Q: What are the two sequences?

A: The target is CheD, a probable bacterial chemoreceptor glutamine deamidase: MKKISVGIADLRIAQSPNVLISYGLGSCVGVALHDPFEKIGGLAHVMLPTASGIRTGDPLKYADSAIEMIVVRMVDAGCARGALLAKMAGGADMFLCSASDVRPKIGERNVEAVRAKLKELRIPLVAEDVGGNYGRTVELETATGVFTVRSVRLGSKRL

The starting minibinder is: SNLSMKEKAMITYNKLKARLKNMGIKLDQDIEDIIMDIVLESVEEFQELPIEEYVEIAEKKVLKILN

Modelled complex:
């Protein structure tokens, strides 16, 4: 069993029995995809919602591009597209400085962008732990599909 | 040595924000949230570093991402 770290604006896939881990999800969203038959998992650490218009920099920054790429890589590794199940965590507001409630904060926008992209691709989102005002660390167990969310506020939660 | 992860993150963030402002980098609310995410990643991944090492690690990542 090996723990494989997934940094901000990056994604990794792994096979059983390896574990994918992503630290420090504030407004970022950890998006986990799992094929329970092939026991292959993917984890993306998304920092920006959907890019509109001209994109700059690494496309893995953006929710829509990161989710497309993780699906491509999992299918290339032998996954069945129709078997993929999704879970997500993160999307917090770390500053609680929402004096203006007219526009959603970036964390909330990240969550909605992930929902929209998974719906577009017809990938079921089967569990989530989003929002709040605290950081999260997440782990995807590729052997089981269990997505564990840790925070100092709430301890450990298995999704 | 008695600082919580949240305290380490906030101290690191404030120091990094000041350094970025001194470099002439304008920070809007979205960029501030991104900087906090980078800081959180560093303090949660690398246990028991001095604050200045967290600042240096996070600064490199911020400058790369904002490029």
């Amino acid at each position: 069993m090996k723990k494989i770290s997934v940094g901000i604006a990056d994604l990794r896939i792994a096979q059983s029995p390896n574990v994918l881990i992503s630290y420090g999800l504030g407004s970022c969203v950890g998006v986990a995809l799992h094929d329970p038959f092939e026991k292959i998992g993917g984890l993306a650490h998304v920092m920006l919602p959907t890019a509109s218009g001209i994109r700059t920099g690494d496309p893995l920054k953006y929710a829509d591009s990161a989710i497309e790429m993780i699906v491509v890589r999992m299918v290339d590794a032998g996954c069945a597209r129709g078997a993929l199940l999704a879970k997500m965590a993160g999307g917090a507001d770390m500053f609680l400085c929402s004096a203006s409630d007219v526009r959603p904060k970036i964390g909330e926008r990240n969550v909605e962008a992930v929902r929209a992209k998974l719906k577009e691709l017809r990938i079921p989102l089967v569990a989530e732990d989003v929002g709040g005002n605290y950081g999260r660390t997440v782990e995807l167990e590729t052997a089981t599909g269990v997505f564990t969310v840790r925070s100092v506020r709430l301890g450990s939660k298995r999704l | 040595s008695n600082l919580s992860m949240k305290e380490k993150a906030m101290i690191t963030y404030n120091k990094l924000k000041a350094r970025l402002k001194n470099m002439g980098i304008k920070l809007d609310q979205d960029i501030e949230d991104i900087i906090m995410d980078i800081v959180l990643e560093s303090v949660e991944e690398f246990q028991e570093l001095p604050i200045e090492e967290y600042v240096e690690i996070a600064e490199k990542k911020v400058l790369k991402i904002l490029n």

Q: Where do they meet?

A: The binder's second helix lies across the target's Gly26–Cys28 loop, flanked by target Ile8, Tyr23, Phe95 and Ile106. All structures and binding effects here are computed estimates, untested by experiment. Each variant is compared with the reference, the best design so far.

Q: Binder aspartate 37 to tyrosine comes with glutamate 45 to tryptophan. Asp37 hydrogen-bonds to that loop, while Glu45 contacts target Ser5 and Tyr23. Is affinity likely to rise or fall?

A: It is predicted to fall sharply, and no reliable bound arrangement emerges. Tyrosine may crowd the loop, though tryptophan could also contribute.

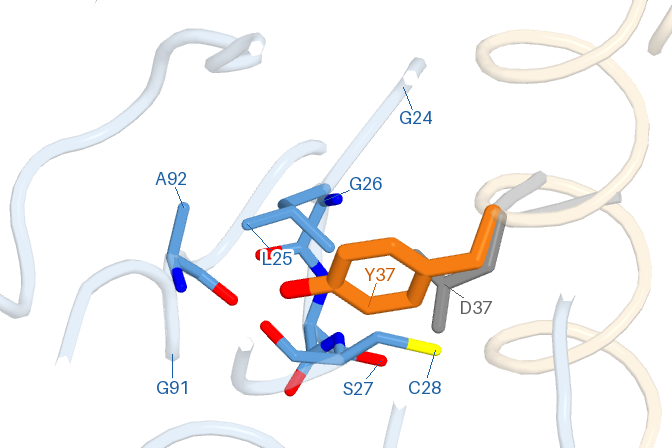
Aspartate 37 to tyrosine, overlaid on the earlier pose near target Gly24–Cys28, with the old side chain gray, the new orange and target residues blue. Here and below, any dashes link polar atoms that lie close in one sampled model; only those that persist from model to model count as bonds in the text.

Q: What follows from aspartate 37 to lysine with glutamate 44 to arginine? Asp37 holds the loop, and Glu44 hydrogen-bonds to target Gly24 and Thr137.

A: Greatly reduced binding is predicted, again without a dependable pose. Long, positive side chains may suit neither spot.

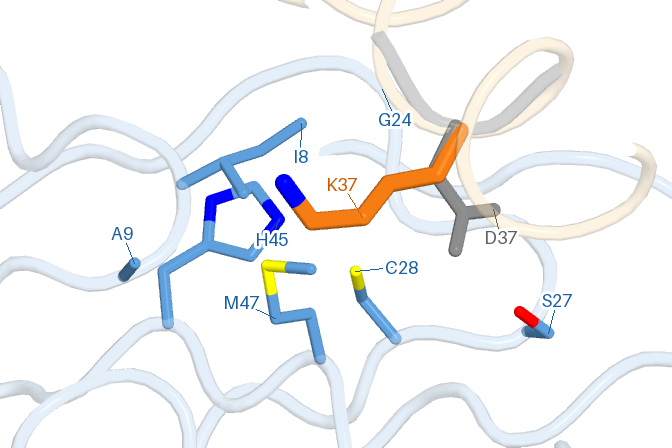
Aspartate 37 to lysine, overlaid on the earlier pose near target Ile8, Ser27 and Cys28.

Q: Take glutamate 44 to phenylalanine alone. Besides its hydrogen bonds, Glu44 rests against target Tyr23 and Gly24. Up, down or flat?

A: Up, by prediction, making this the reference. Phe44 keeps both neighbors and adds target Gly135. Covering this flat patch with a ring apparently outweighs losing those hydrogen bonds and Asp37's bond to target Gly26.

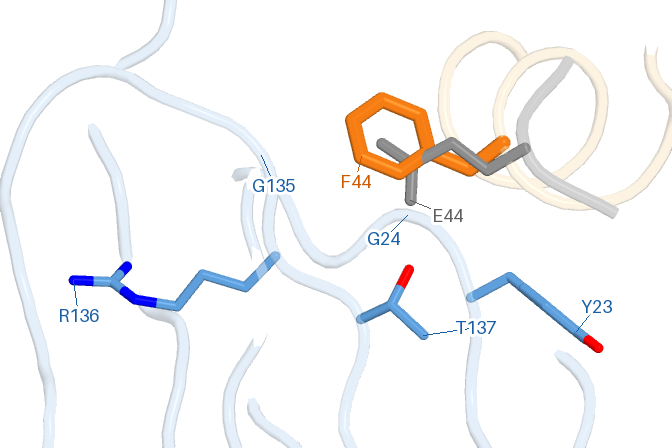
Glutamate 44 to phenylalanine, beside target Tyr23, Gly24, Gly135 and Thr137.

Q: Might glutamate 32 to threonine with glutamate 45 to alanine bind more poorly? Glu32 grazes target Phe95, and Glu45 lies against target Tyr23.

A: Yes, poorer binding is expected. Both contacts persist, so they explain little. Threonine's branching may strain the helix.

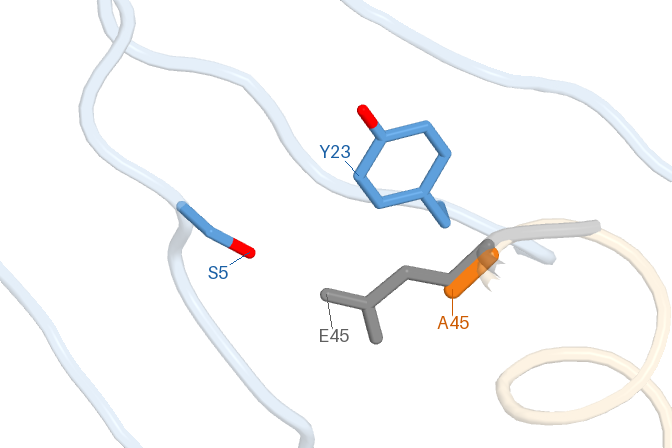
Glutamate 45 to alanine, near target Ser5 and Tyr23.

Q: Consider glutamate 45 to lysine with isoleucine 65 to leucine. Glu45 meets target Tyr23; Ile65 touches target Met47 and hydrogen-bonds through its backbone to target Lys61. Gain or loss?

A: A gain is predicted, and both changes enter the reference. Lys45 stays on Tyr23, while Leu65 keeps the old contacts and reaches target Ile8. That hydrophobic contact may help, though neither change is tested alone.

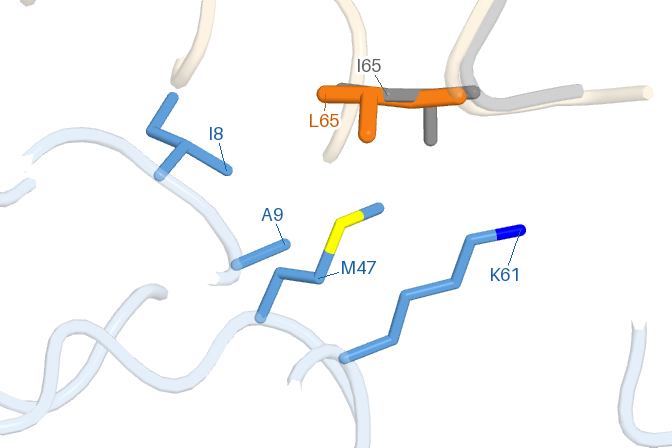
Isoleucine 65 to leucine, among target Ile8, Met47 and Lys61.

Q: What does leucine 65 to phenylalanine do, given Leu65's contacts with target Ile8, Met47 and Lys61?

A: It reduces predicted binding. The ring touches target Met47, Leu48 and Lys61 but loses Ile8 and the backbone hydrogen bond, suggesting a poorer shape for this niche.

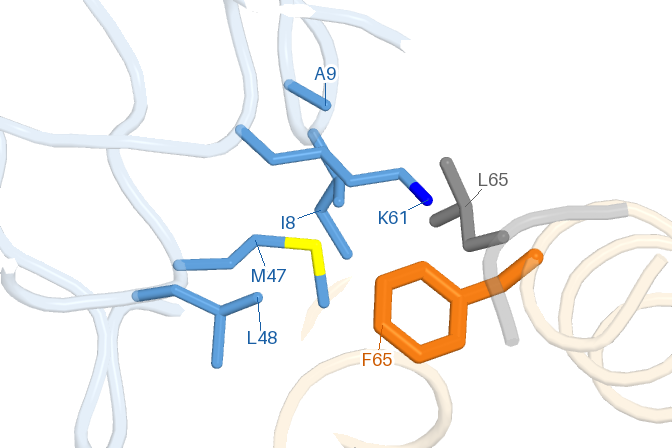
Leucine 65 to phenylalanine, among target Ile8, Met47, Leu48 and Lys61.

Q: Aspartate 33 to threonine comes with phenylalanine 44 to glutamate. Asp33 touches target Phe95 and Ile106; Phe44 covers target Tyr23, Gly24 and Gly135. Which way does binding go?

A: Down, in the model. Thr33 leaves Phe95, and Glu44 trades Gly135 for a hydrogen bond to target Thr137. Undoing the earlier aromatic gain probably accounts for part of it.

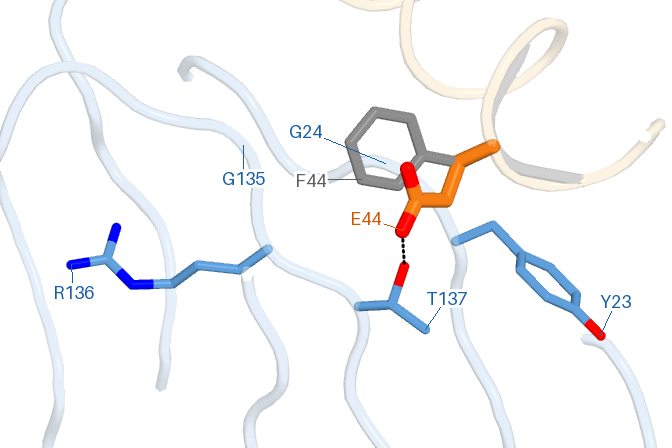
Phenylalanine 44 to glutamate, beside target Tyr23, Gly24, Gly135 and Thr137.

Q: Would aspartate 37 to leucine with glutamate 41 to lysine weaken binding? The acids hydrogen-bond to the target backbone, Asp37 at Ser27 and Cys28, Glu41 at Ile8.

A: Yes, far poorer binding is expected, with no trustworthy pose. Neither new side chain can accept hydrogen bonds, which plausibly removes two anchors.

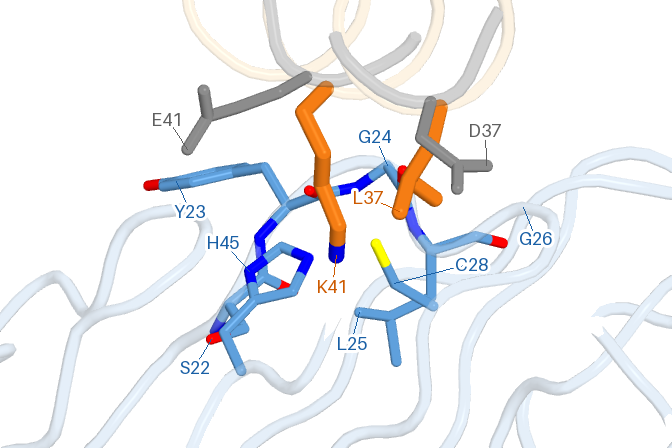
Aspartate 37 to leucine and glutamate 41 to lysine, overlaid on the earlier pose near target Tyr23, Gly26 and Cys28.

Q: Gln29 hydrogen-bonds to target Asp101 and touches target Lys105. Does glutamine 29 to glutamate gain or lose affinity?

A: Likely neither; predicted affinity holds, and the reference stays. Glu29 forms a salt bridge with Lys105 but sits near the negative Asp101, so the effects may cancel.

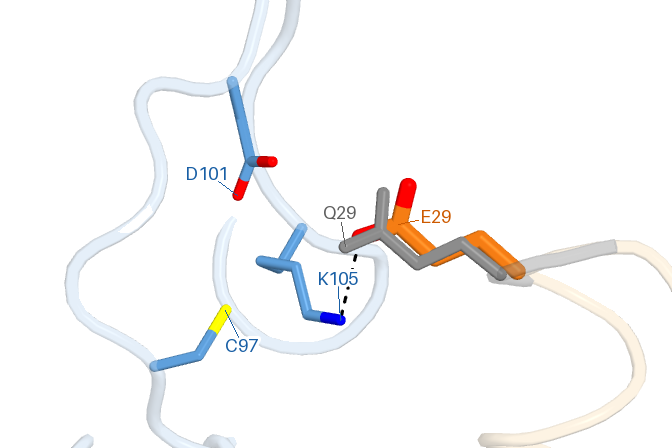
Glutamine 29 to glutamate, near target Asp101 and Lys105.

Q: What is the consequence of glutamate 32 to valine with aspartate 33 to asparagine? Glu32 skims target Phe95, and Asp33 contacts target Phe95 and Ile106.

A: Reduced binding is predicted. Those contacts remain, although binder Gln29 leaves target Lys105. Removing two negative charges near a basic patch may be the cost.

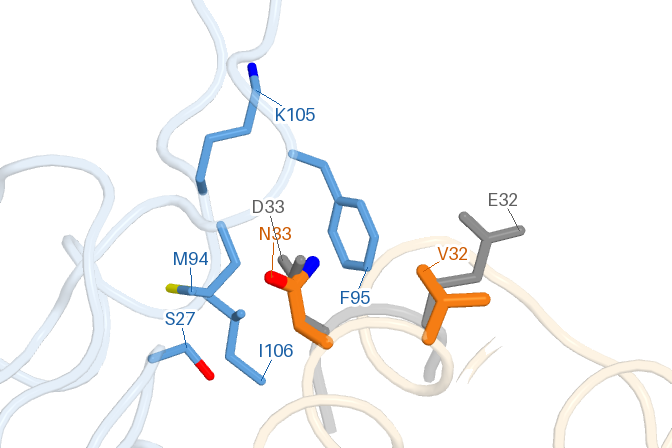
Glutamate 32 to valine and aspartate 33 to asparagine, near target Phe95, Lys105 and Ile106.

Q: Take glutamine 29 to asparagine with isoleucine 38 to tryptophan. Gln29 meets target Asp101 and Lys105; Ile38 rests on target Ile8. Up, down or flat?

A: Down, as computed. Asn29 keeps only Asp101. Trp38 still meets Ile8, but binder Leu65 loses Ile8 and its backbone hydrogen bond, and binder Phe44 leaves target Tyr23. The bulky ring may shift the helices.

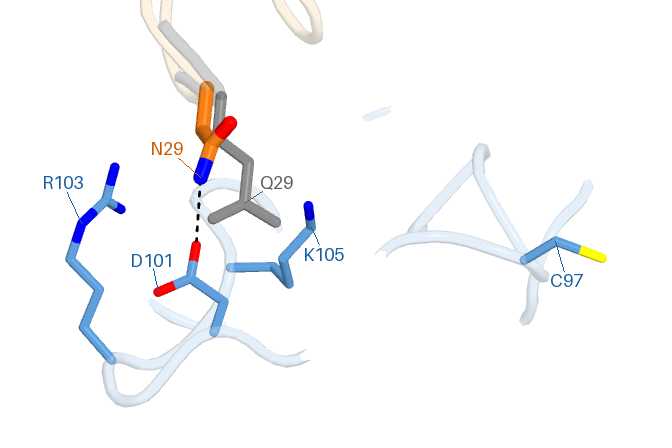
Glutamine 29 to asparagine, near target Asp101 and Lys105.

Q: Might tyrosine 13 to isoleucine with lysine 45 to arginine bind less well? Tyr13 sits against target Phe95, and Lys45 against target Tyr23.

A: Yes, that is the prediction. Both partners are retained, but binder Leu65 loses target Ile8. Isoleucine may also be a weaker partner for Phe95 than an aromatic ring.

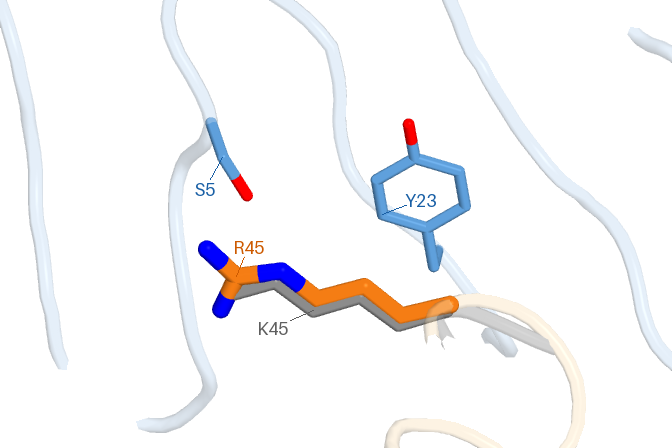
Lysine 45 to arginine, near target Ser5 and Tyr23.

Q: Glu32 only brushes target Phe95. Is glutamate 32 to isoleucine likely to gain or lose affinity?

A: It is expected to lose, even though Ile32 now packs against Phe95. The contacts don't explain this; glutamate's charge or helix-forming tendency may matter more.

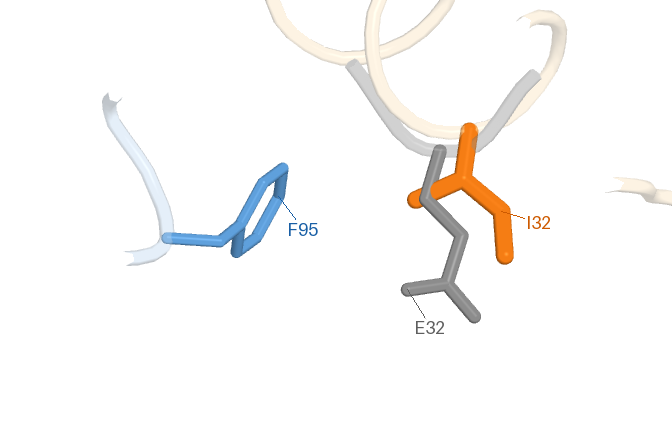
Glutamate 32 to isoleucine, beside target Phe95.

Q: What results from glutamate 32 to aspartate with lysine 45 to leucine? The originals graze target Phe95 and lean on target Tyr23, respectively.

A: Greatly reduced predicted binding. Both contacts survive, but binder Ile34 loses target Ile106 and binder Leu65 loses target Ile8. Aspartate keeps the charge yet favors helices less, a possible contributor alongside the leucine.

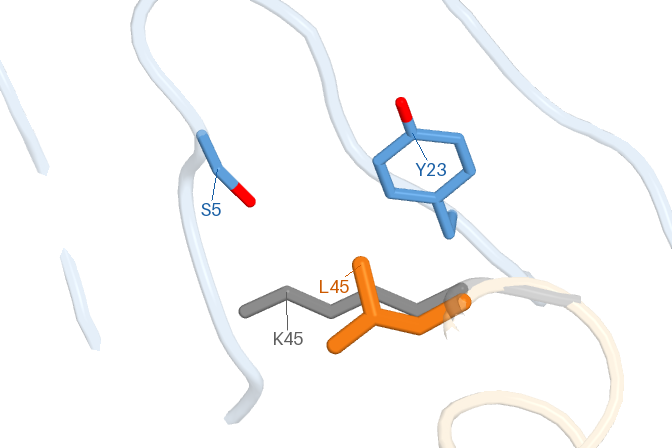
Lysine 45 to leucine, near target Ser5 and Tyr23.

Q: Glutamine 29 to histidine comes with aspartate 37 to glutamate. Gln29 contacts target Asp101 and Lys105, and Asp37 bonds to target Ser27 and Cys28. Which direction?

A: Far down, by prediction. His29 switches to target Arg103, and Glu37 still bonds to the loop. However, binder Ile34 loses target Ile106, and binder Leu65 loses target Ile8 and Lys61. The longer acid may push the helix away.

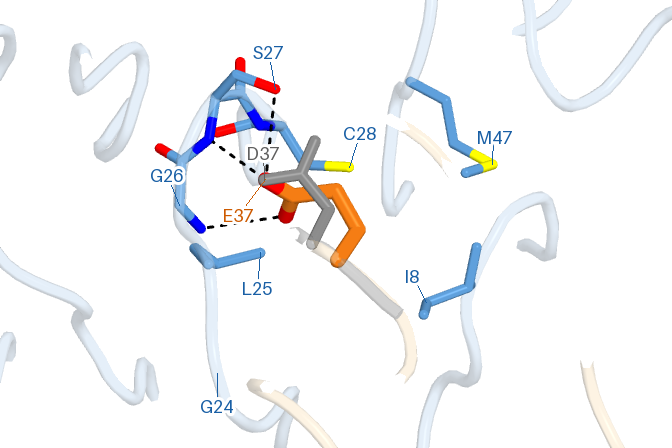
Aspartate 37 to glutamate, near target Gly26, Ser27 and Cys28.

Q: Could lysine 6 to glutamate with aspartate 37 to serine bind more poorly? Lys6 has no lasting target contact, while Asp37 bonds to target Ser27 and Cys28.

A: No, better binding is predicted, and this becomes the reference. Glu6 touches target Tyr134, hydrogen-bonds to the target's Gly135 backbone and forms a salt bridge with target Arg153. Ser37 keeps the bonds to Ser27. Glu6 may supply the gain while the small serine is simply tolerated, but the changes are not separated.

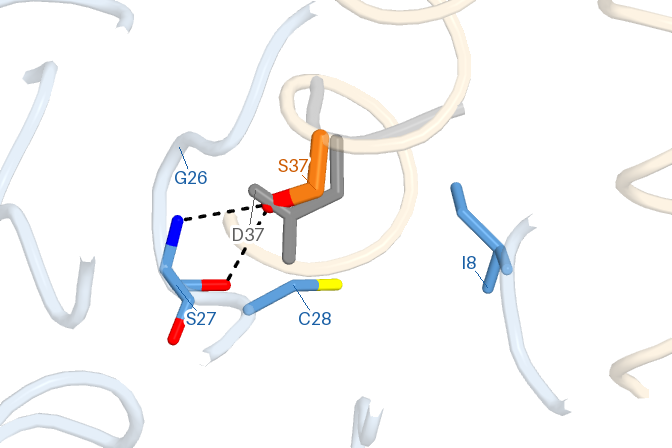
Aspartate 37 to serine, near target Gly26, Ser27 and Cys28.

Q: Consider glutamate 6 to aspartate with leucine 65 to alanine. Glu6 engages target Tyr134, Gly135 and Arg153; Leu65 engages target Ile8, Met47 and Lys61. Gain or loss?

A: A predicted loss. Asp6 keeps Tyr134 and Gly135 but misses the salt bridge, and Ala65 makes no stable contact. Both are probably too short.

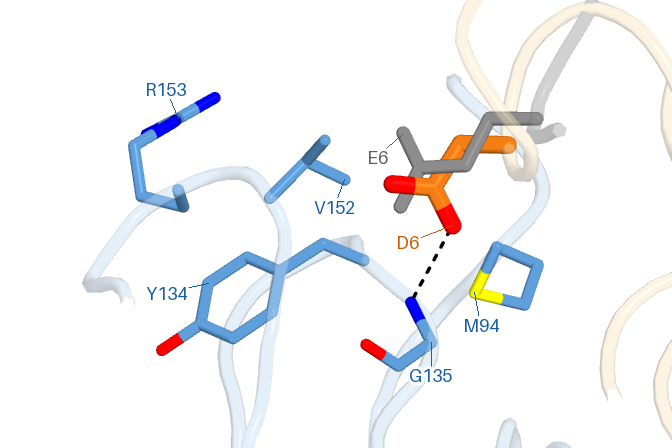
Glutamate 6 to aspartate, near target Tyr134, Gly135 and Arg153.

Q: What does tyrosine 13 to glycine do, with Tyr13 resting on target Phe95?

A: It lowers predicted binding. That contact disappears, as does a salt bridge between binder Asp33 and target Lys105. Glycine leaves Phe95 less covered and may loosen the first helix.

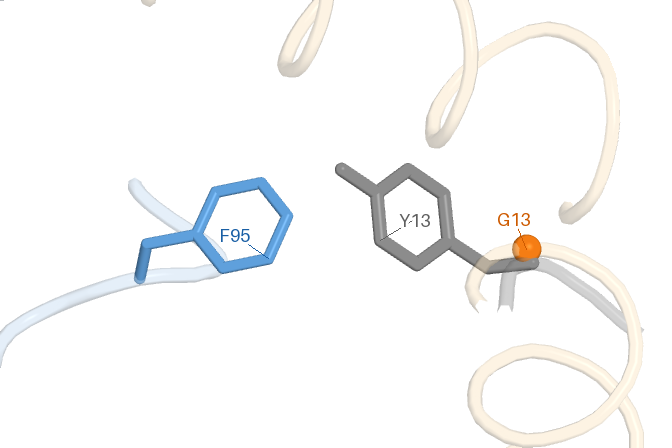
Tyrosine 13 to glycine, beside target Phe95.

Q: Which design is best overall?

A: The one carrying Glu6, Ser37, Phe44, Lys45 and Leu65. It has a confidently modeled interface and is predicted to bind far better than the start: SNLSMEEKAMITYNKLKARLKNMGIKLDQDIEDIIMSIVLESVFKFQELPIEEYVEIAEKKVLKLLN

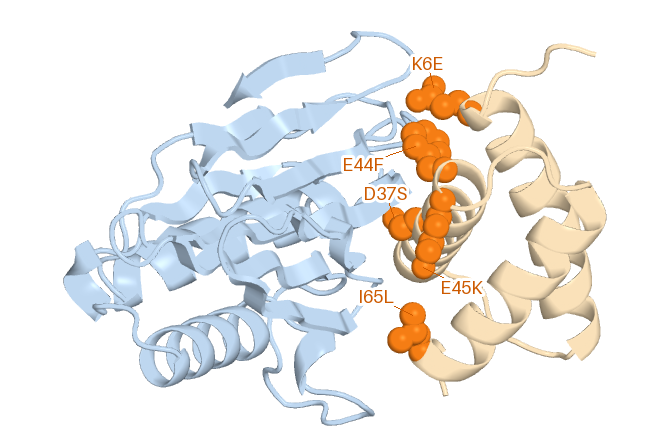
The final complex, with the target pale blue, the binder pale orange and side chains that differ from the start as orange spheres.

Q: What does this target want from a binder?

A: The predictions favor hydrophobic packing around a polar center. Binder position 44 suits an aromatic ring over target Tyr23, Gly24 and Gly135, and position 65 suits leucine against target Ile8 and Met47. Binder Met10, Tyr13, Met36 and Leu40 cover the target's Met94–Phe95 patch.

At the center, the models favor a short hydrogen-bonding residue at binder position 37, serine or aspartate, and retain Glu41 against the target's Ile8 backbone. At the edges, binder acids meet target bases: Glu6 reaches Arg153, Asp30 pairs with Arg103 and Arg109, and Asp33 with Lys105. Binder Lys45 belongs to the best design, though its own contribution is uncertain.

The single changes argue against glycine at 13, isoleucine at 32 and phenylalanine at 65. The paired changes, less conclusively, warn against long or bulky residues at 37, tryptophan at 38, shortening Glu6 or Leu65, and replacing Glu32 or Asp33.